The target was a regulatory LuxR family protein from Sedimentibacter, or possibly one domain of it: MFDKLKKILIPDKNNSEEVDEGQITGMREPDIDSERLERVSRLTPREYQLYLLLLEGYSLRECADRLNVKYPTANTHMTSMYKKLEIKTRAELIIKYRDIRNH

The starting binder was a nanobody: QVQLQESGGGLVQPGGSLRLSCAASGSTISSYTMGWYRQAPGKQRELVAAINSRGITIYADSVKGRFTISRDNAKNTVYLQMNSLKPEDTAVYYCTAIDFRRREQYWGQGTQVTVSS

Modelled complex:
Amino acid sequence: MFDKLKKILIPDKNNSEEVDEGQITGMREPDIDSERLERVSRLTPREYQLYLLLLEGYSLRECADRLNVKYPTANTHMTSMYKKLEIKTRAELIIKYRDIRNH
Amino acid sequence: QVQLQESGGGLVQPGGSLRLSCAASGSTISSYTMGWYRQAPGKQRELVAAINSRGITIYADSVKGRFTISRDNAKNTVYLQMNSLKPEDTAVYYCTAIDFRRREQYWGQGTQVTVSS
Repeated sequence: MFDKLKKILIPDKNNSEEVDEGQITGMREPDIDSERLERVSRLTPREYQLYLLLLEGYSLRECADRLNVKYPTANTHMTSMYKKLEIKTRAELIIKYRDIRNH
Repeated sequence: QVQLQESGGGLVQPGGSLRLSCAASGSTISSYTMGWYRQAPGKQRELVAAINSRGITIYADSVKGRFTISRDNAKNTVYLQMNSLKPEDTAVYYCTAIDFRRREQYWGQGTQVTVSS
């Protein structure tokens, strides 16, 4: 079976260098761990506070109380956060993001 | 283009500590995600730790509680504090910088860490 890495074109505006297992400098696609970390960096402070609370297991209503906001406001933050994280459910949040948080 | 230079590697006894540094030049790193990867002989390169522009971190399970990544944007430098080192931590450690706006990733040349009696 062909090594798919040999079919990856240089990723510089349709110009890419061959990617190998050695030391790589220049342009290449970021890995999935780096992508997830970047998505979390795009959360607003309120979205990040909500993110941490949901990962701790609190319900959205409990999150609203702890953040001192109305439930519809918490829901708006959750919807925006899910979109930025490219997830649709709380199960996806936990499965894909529980390793990305400050303690 | 950013260039990365690792330092601080060496030989250390089990249970010891090392602090790796990664000095960046050519561009500021304040907007980049920075990371440390390692590669032992005969093994695939693996993530050790990464830190985004907001200071949020991830760690490999094997190093949680022992290693700490940090960044000093004023010095354009990223650090890896490695405590309670084990022989399994022996590897070449590589610093990386990721510019998500340009979809570019840069790597240092690596620094050797050897944990042995």

Residues are numbered sequentially along each chain, without an antibody scheme. The site comprised a target loop around Met27 to Asp31, the helix from Asp33 to Ser41, Tyr48, and a terminal stretch from Asp99 to Asn102. The binder's CDR3 covered the loop and the helix's acidic start, while CDR2 lay farther along. All structures and binding effects here were computed rather than measured, and may be mistaken.

For binding to the target, N52L/I98N/F100S was predicted to be harmful. The binder's Asn52 had hydrogen-bonded to the backbone of target Leu37, while its Ile98 and Phe100 rested on target Pro30. The mutant could not be placed reliably, perhaps because it gave up both that bond and much nonpolar surface.

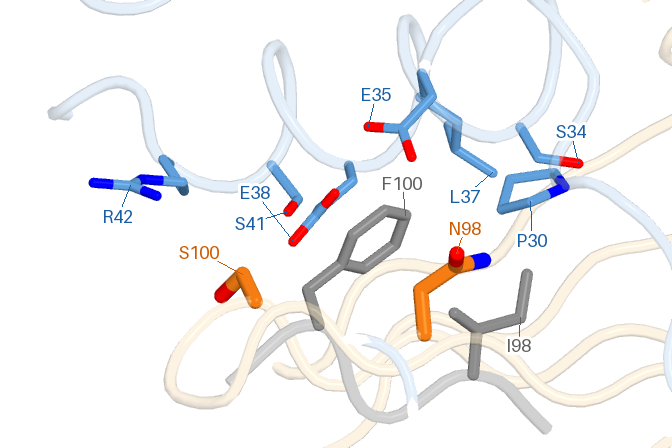
F100S and I98N near target Pro30, Ser34 and Glu38, with old side chains gray, new ones orange and target residues blue. Here and below, any dashes link polar atoms that lie close in one sampled model; a bond that most other predictions lack is treated as absent in the text.

Introducing S31D/T33V/E104K increased the predicted affinity, and all three mutations were kept. Binder Thr33 had only grazed the helix, whereas valine, with a methyl replacing the hydroxyl, settled against target Glu38. Binder position 31 still had no steady contact, and 104 stayed against target Met27. Lysine may have suited the acidic surroundings, but no mutation could be credited alone.

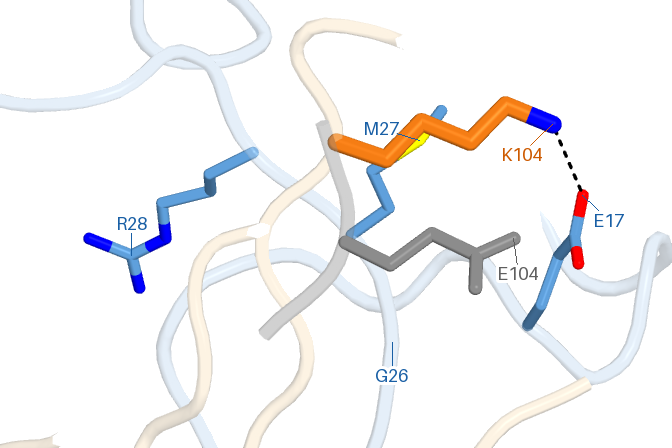
E104K near target Met27 and Arg28.

R103N/Y106F was modelled as strongly destabilizing for binding and gave no dependable pose. Binder Arg103 had lain on target Pro30 and formed a salt bridge with Glu35, which short, neutral asparagine cannot do. That seemed the likelier cause, since binder Tyr106 had been marginal.

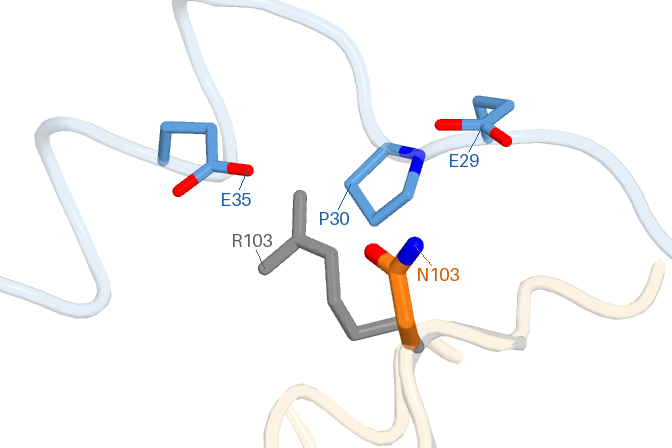
R103N, overlaid on the earlier pose, near target Glu29, Pro30 and Glu35.

T28S/F100G/Q105F was a large predicted loss, with the binder's placement uncertain. Its Thr28 had made no steady contact, and its Gln105 had leaned on target Arg28. Glycine at 100 removed a ring spanning target Pro30, Ser34, Glu35 and Glu38, plausibly the greater cost.

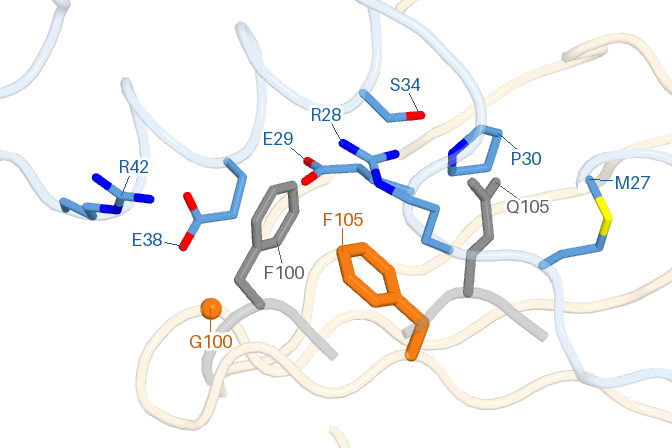
Q105F and F100G near target Arg28, Pro30 and Ser34.

Per the model, V33T/K104G probably impaired recognition severely. No reliable complex emerged. The binder had lost valine's fit against target Glu38 and lysine's against Met27. Because the starting design had accommodated threonine, the flexible glycine was suspect, though not tested alone.

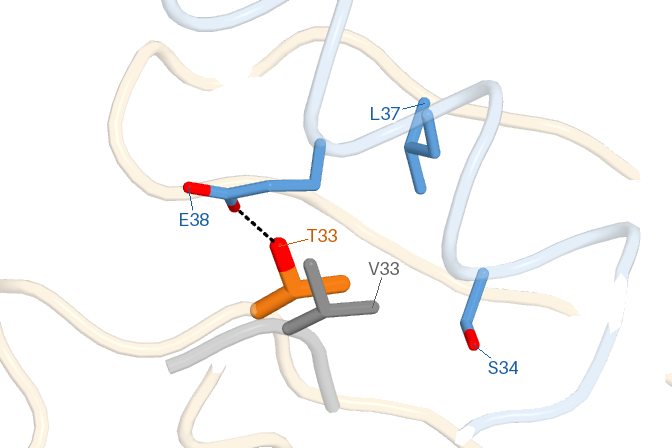
V33T near target Ser34, Leu37 and Glu38.

After R54S/F100P/Q105D, the binder was expected to hold the target far more loosely than the best design so far, and its pose was unresolved. Its Arg54 had hydrogen-bonded to the backbone of target Ser41 and Leu43, a reach serine lacks. Proline removed the aromatic ring again, and aspartate added negative charge near an acidic loop.

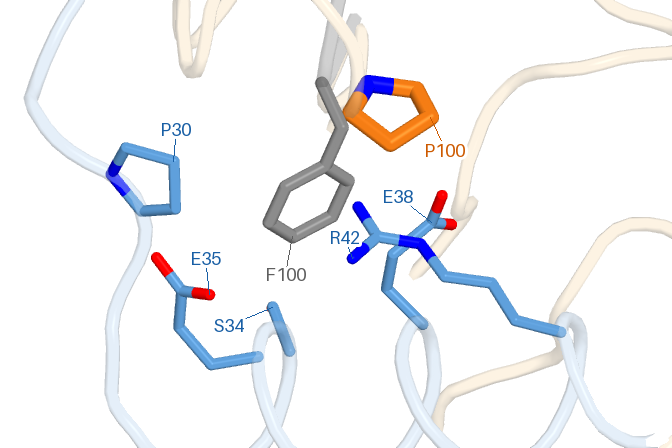
F100P, overlaid on the earlier pose, near target Pro30, Ser34, Glu35 and Glu38.

V33T/N52F/Q105Y was predicted to be very harmful, leaving no trustworthy pose. Phenylalanine could not reproduce binder Asn52's bond to target Leu37 and may have crowded the helix. The binder's contacts with target Glu38 and Arg28 were altered too, so the blame could not be assigned.

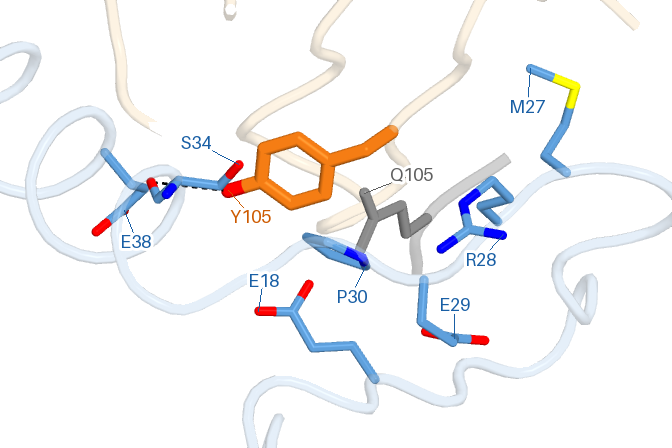
Q105Y near target Met27, Arg28 and Pro30.

Introducing A50S/S53N/Q105L sharply decreased the predicted affinity, and no clear binding mode remained. Binder Ala50 and Ser53 had merely brushed target Leu37 and Ser41. Leucine at 105 removed a polar amide beside target Arg28, but these modest contacts did not explain so large a drop.

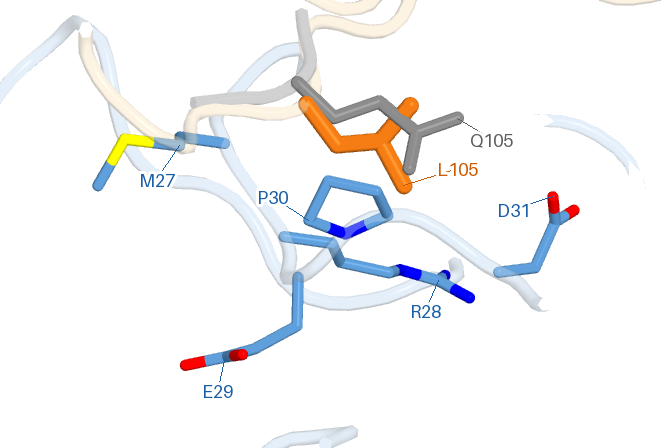
Q105L, overlaid on the earlier pose, near target Arg28, Pro30 and Asp31.

The computed verdict on V33Y/I56F was strongly destabilizing, with no settled pose. Binder Val33 had fitted against target Glu38, and binder Ile56 against target Val40, Tyr48 and Arg101. Aromatic rings may have been too bulky for one or both spaces.

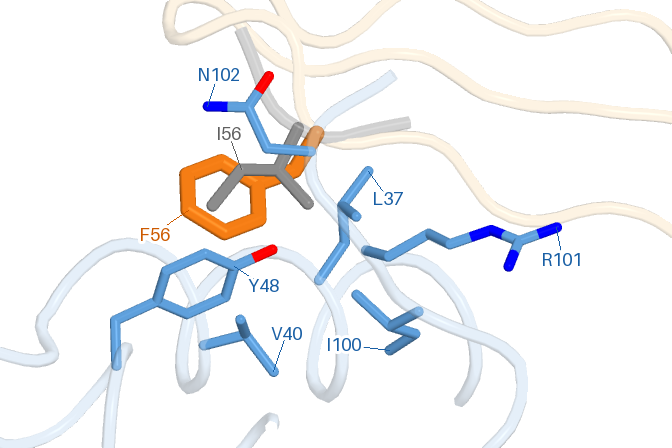
I56F near target Val40, Tyr48 and Arg101.

S53D/I98V/K104Q was a predicted gain and became the best design so far. The binder's smaller Val98 kept target Pro30 and also met Ser34, while positions 53 and 104 retained their contacts. Elsewhere, binder Val33 reached target Ser34, and binder Gln105 met target Pro30 and hydrogen-bonded to the backbone of Asp31. This suggested a closer seating around the start of the helix.

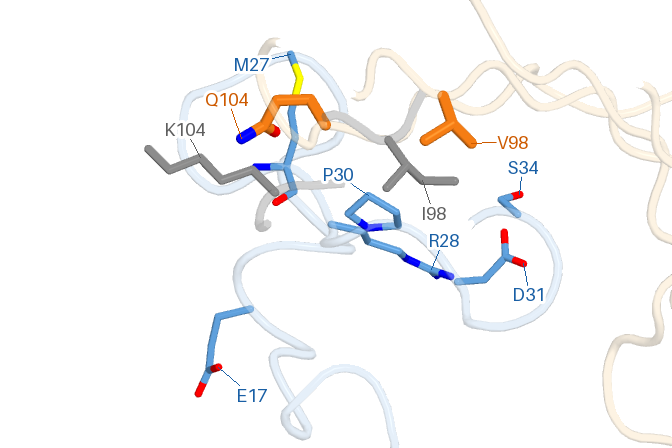
I98V and K104Q near target Met27, Pro30 and Ser34.

According to the model, A50I/F100A probably weakened recognition greatly, and the binder could not be positioned with confidence. Alanine lacked the area with which binder Phe100 had covered target Pro30 and the helix. Isoleucine may also have been cramped beside target Leu37.

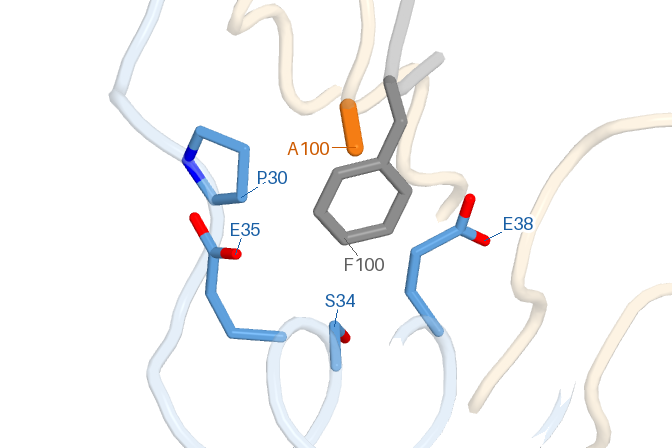
F100A, overlaid on the earlier pose, near target Pro30, Ser34, Glu35 and Glu38.

After I56M/T57S, the binder was expected to hold on about as tightly as the best design so far, and the mutations were not kept. Its flexible Met56 retained target Val40 and Tyr48 but lost Leu37. Its Ser57 replaced faint contacts with a backbone-to-backbone hydrogen bond to target Arg101. This and small gains elsewhere brought no net advantage.

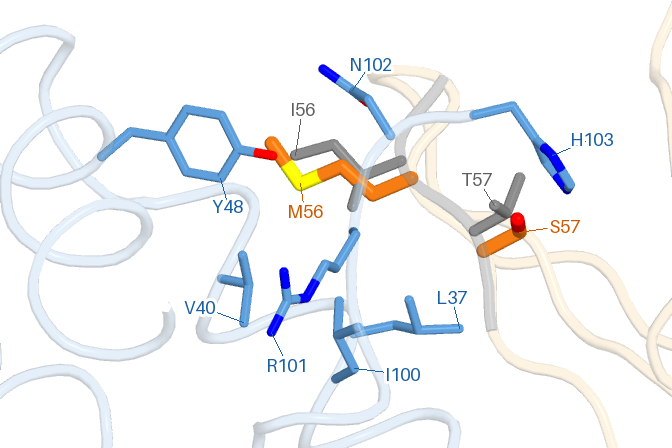
I56M and T57S near target Val40, Tyr48 and Arg101.

R54N/I58K/Q104K was predicted to do great harm to binding and yielded no credible pose. The binder lost Arg54, which had bonded to the backbone of target Ser41, and gained a charge where its Ile58 had met target Asp33, Leu37 and Ile100. These were likelier culprits than Lys104, which had been accommodated before.

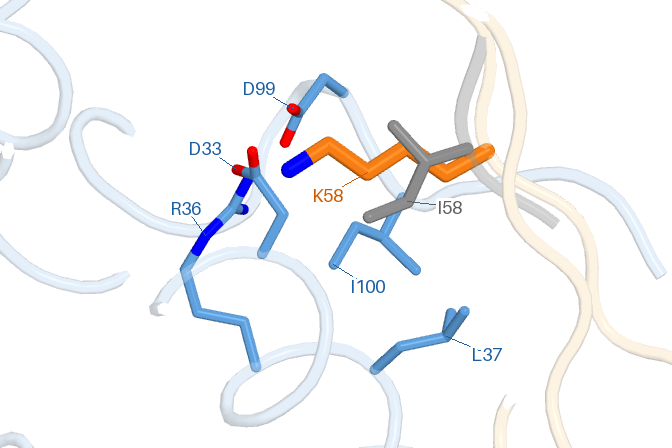
I58K, overlaid on the earlier pose, near target Asp33, Leu37 and Ile100.

Introducing V33K/N52I/Y106W greatly lowered the predicted affinity and left the placement doubtful. The binder again lost its Asn52 bond to target Leu37, and tryptophan enlarged the ring beside target Met27. Lysine might have paired with target Glu38, but was perhaps too long for valine's space.

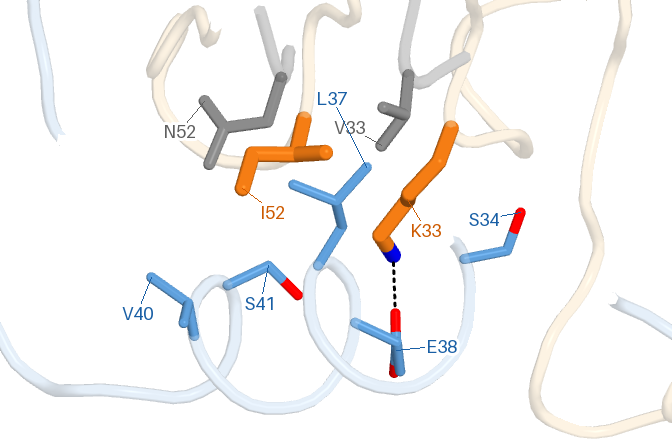
N52I and V33K near target Leu37, Glu38 and Ser41.

N52V/I56P/I58V was computed to be highly destabilizing, with no secure pose. All three original binder residues had touched target Leu37. Valine at 52 offered no side-chain hydrogen bond, proline may have distorted CDR2, and the shorter valine at 58 presumably covered less of target Leu37 and Ile100.

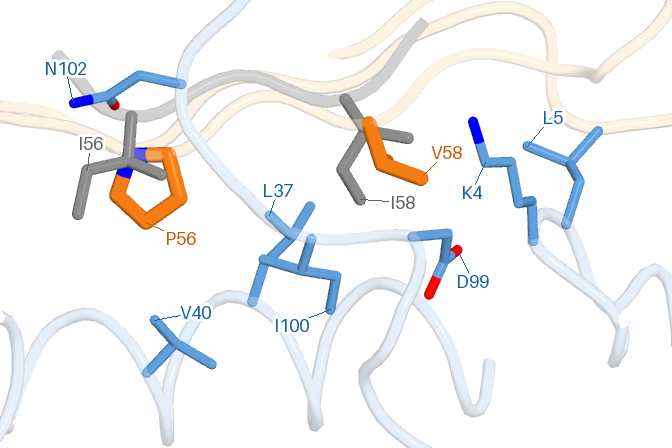
I56P and I58V near target Leu37, Val40 and Ile100.

D53S/Q104K was a predicted gain and was kept. Binder Ser53, like aspartate, only skimmed target Ser41, while binder Lys104 left target Met27 for light contact with Arg28 and Pro30. Binder Ile58 gained target Asp99, binder Tyr106 lost target Met27, and a close like-charge pairing of binder Arg45 with target Arg28 disappeared, which may have helped. These reversions left I98V as the only difference from the S31D/T33V/E104K design, so the net advance over that design belonged to Val98.

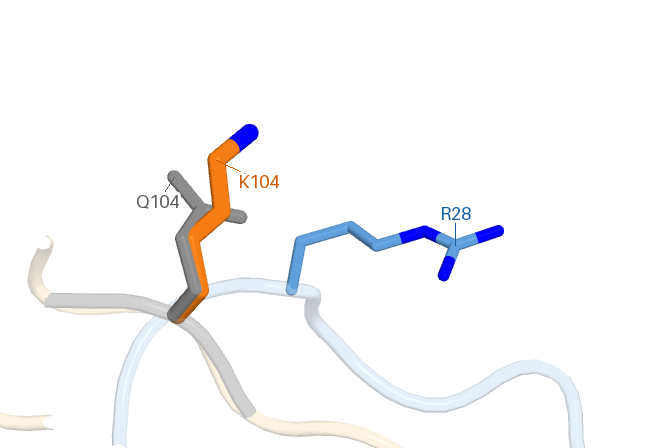
Q104K near target Arg28, with the old binder overlaid on the new pose.

This mutant, carrying S31D/T33V/I98V/E104K, was the best overall, with a confidently modelled interface and far better predicted binding than the start: QVQLQESGGGLVQPGGSLRLSCAASGSTISDYVMGWYRQAPGKQRELVAAINSRGITIYADSVKGRFTISRDNAKNTVYLQMNSLKPEDTAVYYCTAVDFRRRKQYWGQGTQVTVSS

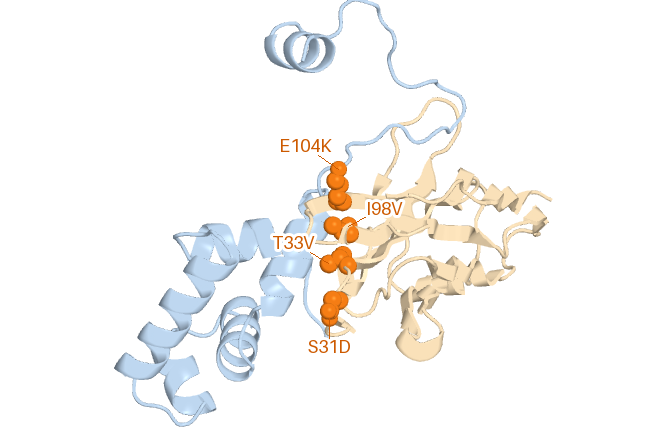
The final complex, with the target pale blue, the binder pale orange and side chains differing from the start as orange spheres.

The predictions favored compact valines at binder positions 33 and 98 and a broad ring at 100, together covering target Pro30 and the adjoining helix. They favored Arg103 opposite target Glu35, and Gln105 hydrogen-bonding to target Asp31, as framework Tyr37 also did. In CDR2 they favored Asn52 and Arg54 for bonds to the target backbone, with aliphatic side chains at 56 and 58 against target Val40, Tyr48, Leu37 and Ile100. Lysine at 104 accompanied the best result, without being tested alone. The changes to avoid, with the caution that all came in combinations, were shrinking Phe100, making position 52 nonpolar, enlarging Val33, charging position 58, and replacing Arg54, Arg103 or Gln105.